Designing a minibinder against a PTS sugar transporter subunit IIA

Target, from Actinomycetes: MKGKKSSVSSMLTGGAAAGGAAASAGAVAAGDHQGPIHKIVFACDAGMGSSAMGASVLRRKIQAAGFGDVTVVNKAISNLQDEFDLIITHQDLADRAGPRVPSAVLVTVDNFINSPKYDQVVELLESTNRDGGTDQHAAAAAPAAGAAGAAAGAGAAAGPATSDLLSRESIVLEGSARSRDEAITEAGRLLVASGSVDPSYVDAMHERERSVSTYVGNLLAIPHGTNEAKSAIKKTTLSFVRYPQGIDWNGNEVKFAVGIAGMGDDHLALLQQLAGIFLDEAKVARLEAATSADNVPALLSEVDV

Starting 66-residue binder: EMRVTFELDGRTVTIYLRRRGKRKNVRVKVDGKRAIFLSVMESKDTYKFTFFFKGKIYNVILRKRR

Predicted complex (target, then binder):
């Protein structure tokens, strides 16, 4: 049984100081190899959408690399139990999420669509699950058979297509907002105008943005309300607003604000579809270049892989 | 920006941390080679850095200087 930690000498010297002050560090503790990783969780404070997007992207990469026996699920931080081998969360949430799952390897990302951490997680799995140096690990090479039916919460949820949930009136190719807060309001007011949400949902969308930004990478933000505001949703719908000039979204450029009002399980299905579309840079470029609102549903209905 | 060099299991580890607001940008090198940075957790008195290098996951606790 290997449970002893390597000892660390704390004779630390700061590097050559540009700017004068030397930094020093105290005691250092090292962790041992934890064995194979089979259960991965994406955790978010109130953004079931953002963590579901991240989970979808990582799951595709893990499956493509041949790790079909690794499950990827998403959960709110408040619902976390210490039952996972690896947890992924936004860097702004690390101090809250980490203590909930002390047995898990903590990995932080700064966005959910195009984080380089996902490729690094696959590289980690190559070492922990495939290149393991122990007989117990090597003997547990699991077949990928049946992986399509295995994952809880991982399946392609059979929900309405994003193209079917965008009416012409909820598509704006030249949005008027010039700031993040104005863009959240503009996307939300389209949802109110469609009759899909109570007007209070717009305030909930602003509240949701303040906890962890709904910017998800690749020029996309997905403003949506808090979990408590789900009762204000009357039907599943989307709004689509393009900003050709870009919006500064906490230091990130956003050209697409997609307002989301999702009832029940529709929310997850919509996020998985949006992640697939906006991961494809060629589709994003075509959305950027679109000249008619009628082109948007057509581009969103082009489902590849 | 913070740069800390120390020895761990006979290897030289250098951690680079740069802040931008609440964001923490971290790079880790072990014996001059790039390691995979996984996470940093900050408390009142410490940082806890997690990184991966050559098949091992390391958790390193560094005390903040006063």
């Amino acid at each position: 049984m290997k449970g002893k930690k390597s000892s660390v000498s704390s004779m630390l010297t700061g590097g050559a100081a540009a700017g004068g002050a030397a930094a020093s560090a105290g005691a250092v503790a090292a962790g041992d190899h934890q064995g194979p990783i089979h259960k991965i969780v994406f955790a978010c404070d109130a953004g079931m959408g953002s963590s579901a997007m991240g989970a979808s992207v990582l799951r595709r990469k893990i499956q493509a690399a041949g790790f079909g026996d690794v499950t990827v699920v998403n959960k709110a931080i408040s619902n976390l139990q210490d039952e996972f081998d690896l947890i992924i969360t936004h860097q702004d949430l690390a101090d809250r999420a980490g203590p909930r799952v002390p047995s898990a390897v903590l990995v932080t990302v700064d966005n959910f669509i195009n984080s380089p951490k996902y490729d690094q997680v696959v590289e980690l799995l190559e070492s922990t699950n495939r290149d393991g140096g122990t007989d117990q690990h090597a003997a547990a090479a699991a077949p990928a058979a049946g992986a399509a039916g295995a994952a809880a919460g991982a399946g392609a949820a059979a929900g309405p297509a994003t193209s079917d949930l965008l009416s012409r009136e909820s598509i704006v190719l030249e949005g008027s907002a010039r700031s993040r807060d104005e863009a959240i309001t503009e996307a939300g007011r389209l949802l109110v105008a469609s009759g899909s949400v109570d007007p209070s949902y717009v305030d909930a969308m602003h509240e949701r943005e303040r906890s962890v930004s709904t910017y998800v990478g690749n020029l996309l933000a997905i403003p949506h309300g808090t979990n408590e505001a789900k009762s204000a949703i009357k039907k599943t719908t989307l709004s689509f607003v393009r900003y050709p000039q870009g919006i500064d979204w906490n230091g990130n450029e956003v050209k697409f604000a997609v307002g989301i009002a999702g009832m029940g399980d529709d929310h997850l299905a919509l996020l998985q579809q949006l992640a697939g579309i906006f991961l494809d840079e060629a589709k994003v470029a075509r959305l950027e270049a679109a000249t008619s609102a009628d082109n948007v549903p057509a581009l969103l209905s082009e489902v590849d892989v | 920006e913070m740069r800390v060099t120390f020895e761990l299991d006979g290897r030289t580890v250098t951690i680079y941390l740069r802040r931008r607001g609440k964001r923490k940008n971290v790079r880790v090198k072990v014996d001059g080679k790039r390691a995979i940075f996984l996470s940093v957790m900050e408390s009142k008195d410490t940082y806890k850095f997690t990184f991966f290098f050559k098949g091992k996951i390391y958790n390193v606790i560094l005390r903040k200087r006063r």

The starting binder lay along the target strand Val105 to Thr108, between helices bearing Asp95 and Leu124, and also met an alanine-rich stretch near target Val28. All structures and outcomes here were computed, and none was measured. Each candidate was compared with its parent, the best design so far. Substitutions always refer to the binder.

1. Arg3 to Lys, Glu7 to Arg, Ser39 to Thr and Ile57 to Glu together ranked far lower. No reliable complex emerged. In strand 6, Ile57 had rested against target Val105 and Leu124, a hydrophobic surface that probably suits a charge poorly, although no substitution was isolated.

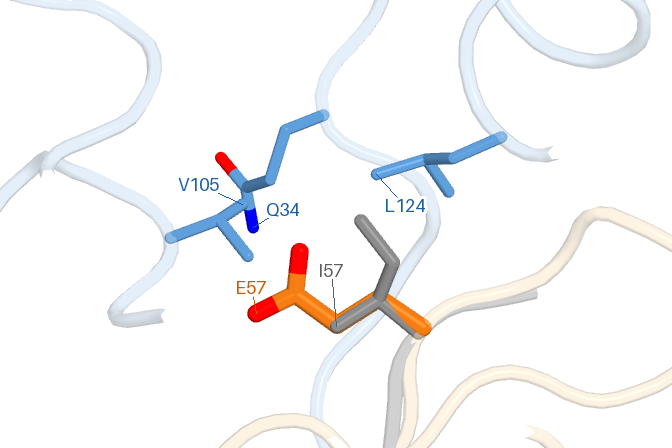
Ile57 to Glu overlaid on the parent's pose near target Val105 and Leu124, with the old side chain gray, the new one orange and target residues blue. Dashes in these pictures mark polar contacts in a single prediction; some don't hold up in repeat predictions, and the text doesn't count them.

2. With Asp9 to Ser, Arg23 to Tyr, Leu38 to Met and Phe52 to Gln, predicted binding was much weaker. The binder's placement became uncertain. Leu38 in strand 4 had touched target Val107, and Phe52 in strand 5 had covered target Leu124 and Ser127. Trading that ring for a polar amide may have contributed.

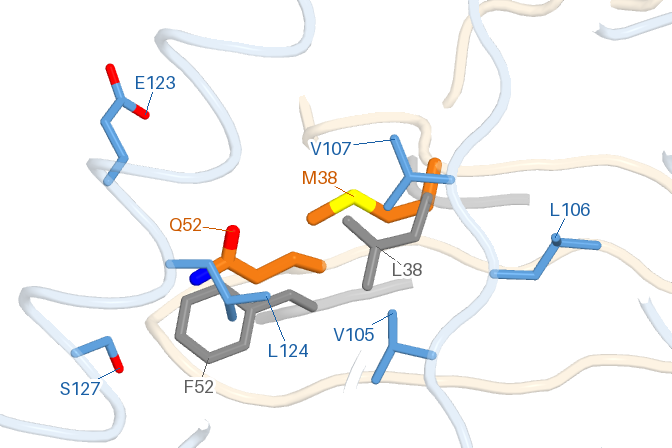
Leu38 to Met and Phe52 to Gln near target Val107, Leu124 and Ser127.

3. Combining Leu8 to Val, Lys24 to Val, Ser39 to Asn and Met41 to Tyr was predicted to be very harmful. No dependable arrangement was found. In strand 4, Ser39 had hydrogen-bonded to the backbone of target Leu106, while Met41 lay against target Gly98, Pro99 and Leu106. Bulkier replacements may have crowded this surface.

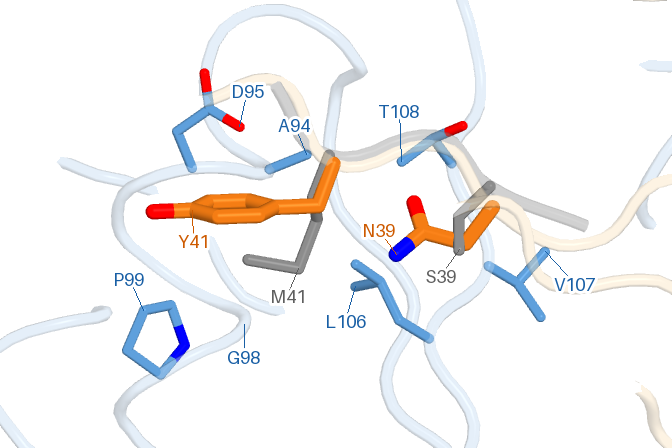
Met41 to Tyr and Ser39 to Asn overlaid on the parent's pose near target Pro99 and Leu106.

4. Glu1 to Ser was predicted to be harmless. The terminal glutamate had no lasting target partner, and serine only grazed target Ala21. The parent was retained.

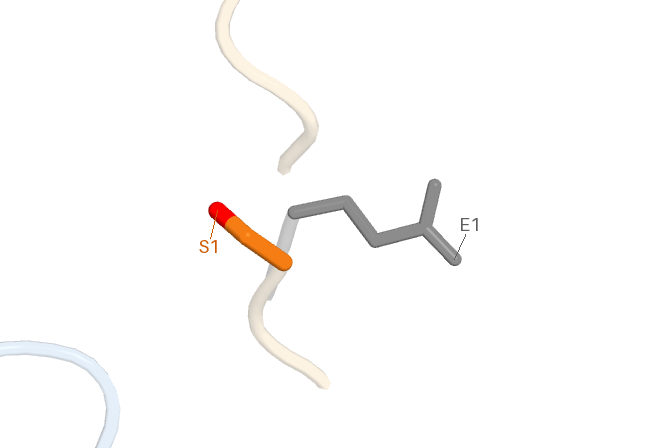
Glu1 to Ser, with no target residue near enough to draw.

5. Ile57 to Val ranked about level with the parent and was not kept. The shorter side chain held target Val105 but lost Leu124. Elsewhere, binder Met2 gained target Ala22 and binder Leu62 left target Ala25. A smaller hydrophobe evidently sufficed here.

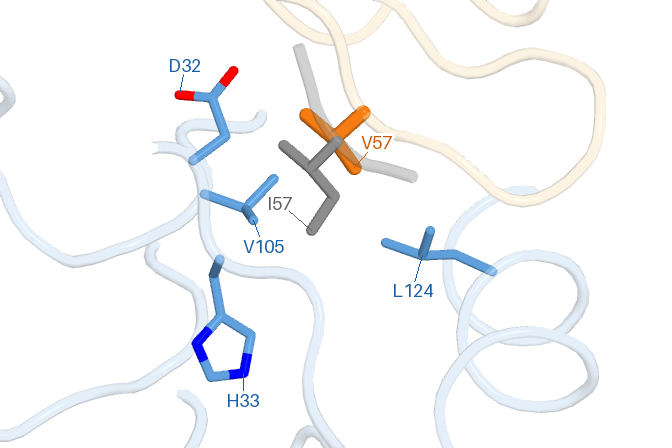
Ile57 to Val beside target Val105 and Leu124.

6. A candidate carrying Phe6 to Gln, Leu38 to Pro, Glu42 to Phe and Ile61 to Val ranked far lower. Its position could not be modelled reliably. Leu38 had paired its backbone with target Thr108, and proline, lacking an amide hydrogen, could disrupt such pairing. Replacing Phe6, which had touched target Leu12 and Val28, may also have mattered.

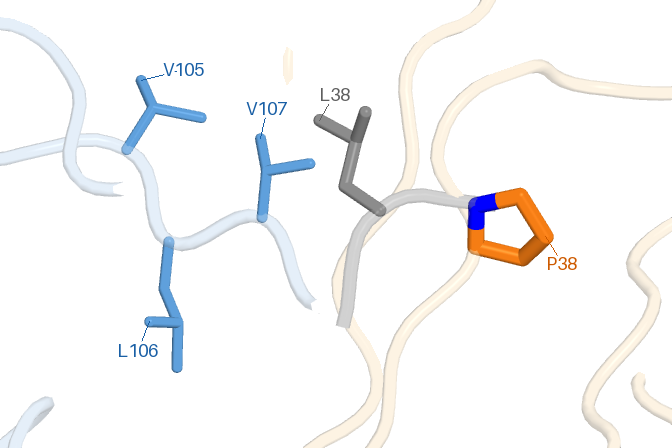
Leu38 to Pro overlaid on the parent's pose beside target Val105, Leu106 and Val107.

7. Ser39 to Tyr, Lys56 to Tyr, Val60 to Trp and Ile61 to Lys made predicted binding much weaker. The complex was left unresolved. Large rings replaced both the small serine beside target Leu106 and the strand 6 valine against target Val28, so crowding was a possible cause. Lys56 had only brushed target Asp32.

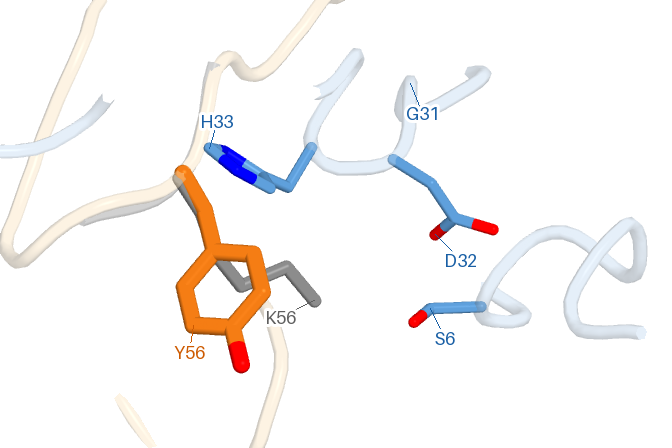
Lys56 to Tyr overlaid on the parent's pose near target Gly31, Asp32 and His33.

8. Thr5 to Asn left predicted binding essentially unchanged. This strand 1 position went from no persistent contact to glancing ones with target Leu12, Thr13 and Gly14, apparently too light to matter. The parent stood.

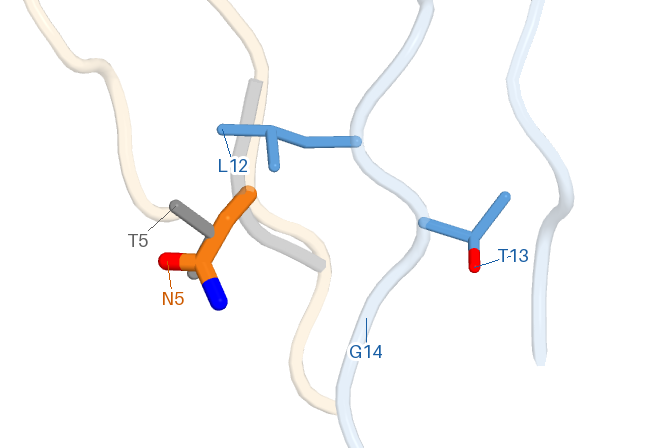
Thr5 to Asn near target Leu12, Thr13 and Gly14.

9. Glu7 to Ile, also in strand 1, was predicted to be neutral. Glutamate had skimmed target Leu12, whereas isoleucine settled against target Thr13. Binder Leu62 lost target Ala25, perhaps offsetting the gain, and the substitution was not adopted.

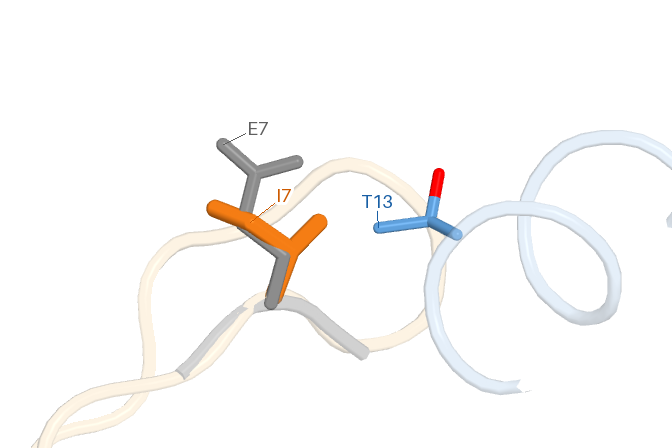
Glu7 to Ile beside target Thr13, with the parent overlaid on the new pose.

10. For Lys22 to Gln, Leu38 to Arg, Glu42 to Tyr and Leu62 to Met, the ranking was far lower. No trustworthy placement resulted. Arginine put a charge where leucine had met hydrophobic target Val107, a plausible mismatch, though the other substitutions could have shared responsibility.

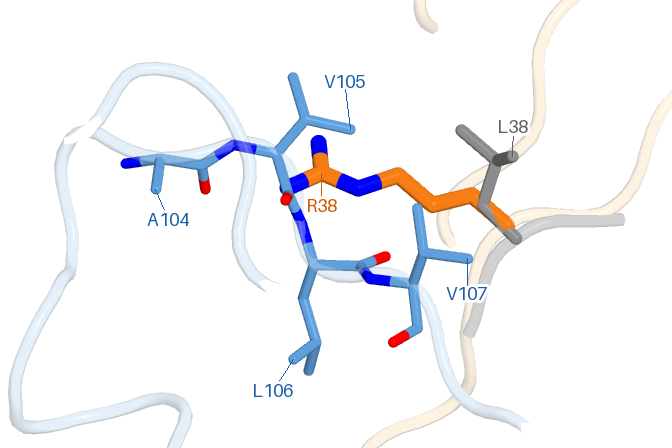
Leu38 to Arg overlaid on the parent's pose beside target Ala104 to Val107.

11. Phe6 to Ala, Asp9 to Asn, Met41 to Ser and Glu42 to His were jointly predicted to be harmful. Ala6 lost target Leu12 and Val28, Ser41 gave up target Gly98, Pro99 and Leu106, and His42 lacked the former backbone hydrogen bond to target Asp95. The binder moved, and its Arg34 formed a salt bridge with target Glu123, but the gains apparently did not repay the lost packing.

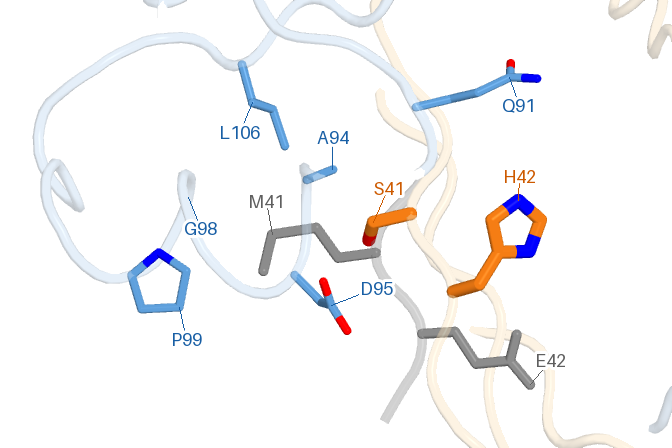
Met41 to Ser and Glu42 to His near target Asp95, Pro99 and Leu106.

12. With Ser39 to Gly, predicted binding was much stronger, and this candidate became the parent. Serine's hydrogen bond and packing with target Leu106 gave way to light contact with target Leu106 to Thr108. The binder repositioned, and its Leu38 reached target Leu124 while losing a hydrogen bond to Thr108. Removing the side chain probably let the strands settle together more comfortably. That would fit the poor showing of Thr, Asn and Tyr here, although each had accompanied other substitutions.

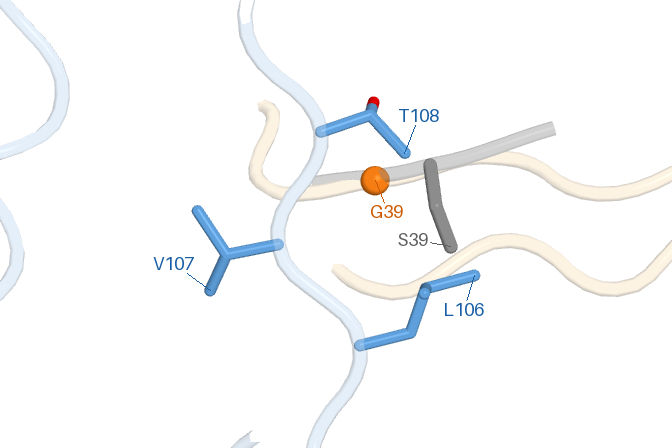
Ser39 to Gly beside target Leu106, Val107 and Thr108.

13. Met41 to Ala, Lys48 to Arg, Asn59 to Lys and Ile61 to Val ranked higher as a group, and all were carried forward. Ala41 kept only target Ala94. In strand 5, Lys48 had just skirted target Pro102 and Ala104, but Arg48 hydrogen-bonded to the backbone of target Gly98, Val101 and Ala104 and lay against Pro102 and Leu106. Arginine's branched tip suits such clustered carbonyls, and the smaller Ala41 may have made room.

In strand 6, Lys59 retained backbone pairing with target Gly31, added packing with target His33 and Val105, and hydrogen-bonded to the backbone of target Ser103. Val61 extended the pairing from target Val28 to Ala29. The binder also shifted, and no substitution could be credited alone.

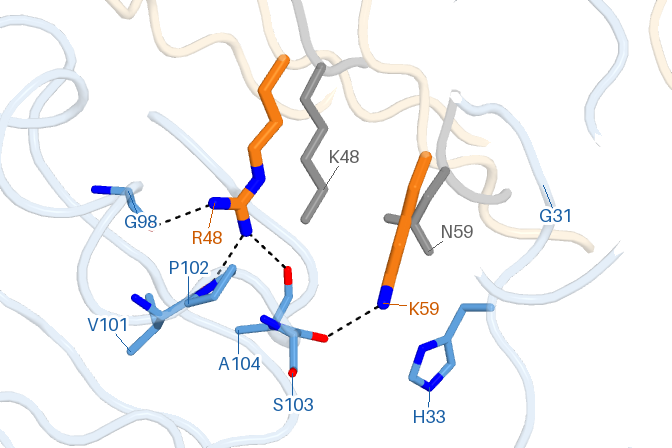
Asn59 to Lys and Lys48 to Arg near target His33, Gly98 and Val101 to Ala104.

14. Lys24 to Tyr, Gly39 to Asn, Ile57 to Val and Lys59 to Ser ranked far lower together. Tyr24, in strand 3, lost the salt bridge to target Asp95. Asn39 restored a hydrogen bond to target Leu106, but binder Leu38 left target Leu124. Positions 57 and 59 lost their packing, and their backbone partners slipped from target His33 and Gly31 to Gly31 and Ala29. Since Val57 had been tolerated earlier, the other substitutions seemed likelier causes.

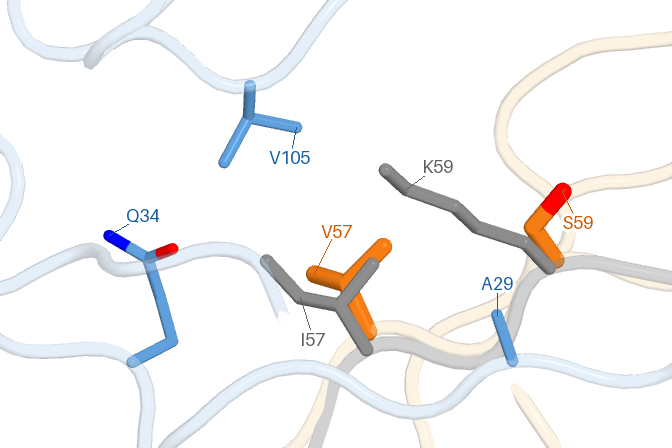
Ile57 to Val and Lys59 to Ser near target Ala29, Gln34 and Val105, with the parent overlaid on the new pose.

15. Ala41 to Val was predicted to be harmful. Valine kept target Ala94 and added Pro99 and Leu106, yet the binder shifted, its Arg48 lost the hydrogen bond to target Val101, and its Lys59 left target His33. With arginine now occupying this region, the branched side chain may have intruded.

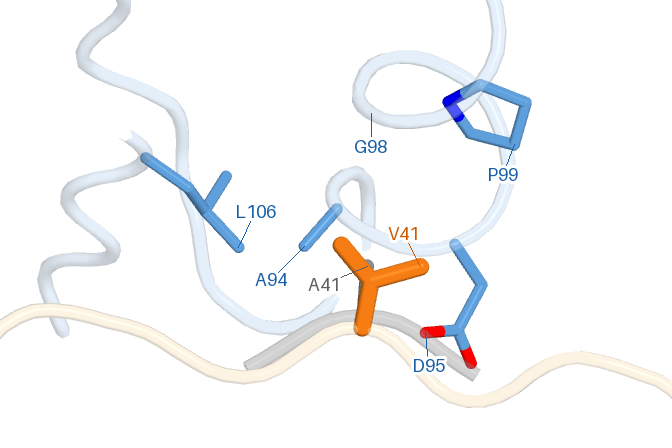
Ala41 to Val near target Ala94, Pro99 and Leu106.

The best design was candidate 13, which ranked far above the start and had a confidently modelled interface. It carried Gly39, Ala41, Arg48, Lys59 and Val61.

Final binder: EMRVTFELDGRTVTIYLRRRGKRKNVRVKVDGKRAIFLGVAESKDTYRFTFFFKGKIYKVVLRKRR

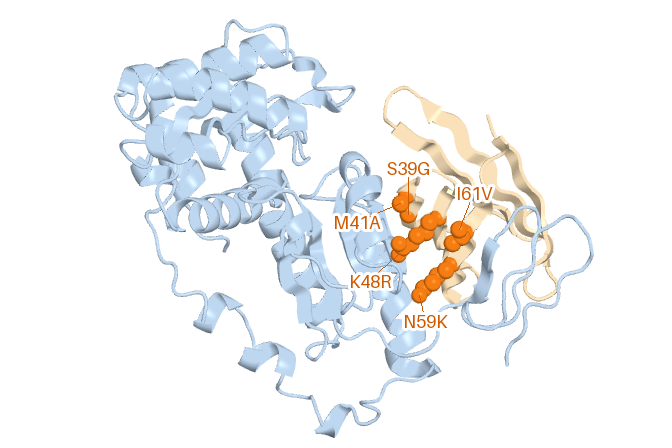
The final complex, with the target pale blue, the binder pale orange and side chains differing from the start as orange spheres.

The predictions favor a binder that pairs strand 4 with target Thr108 and strand 6 with the target stretch from Gly26 to His33. The clearest preference is glycine at binder position 39, with alanine preferred over valine at 41 once Arg48 is present. Hydrophobic binder residues at 38, 52 and 57 cover target Leu124. Long basic side chains appear to suit the polar sites: binder Arg48 reaches the target backbone around Val101, Lys59 reaches target Ser103, and Lys24 meets target Asp95. Binder positions 1, 5 and 7 seem tolerant. The predictions discourage bulk at 39 and 41 and, on the less certain evidence of combined substitutions, proline at 38 or polar residues at 38, 52 and 57.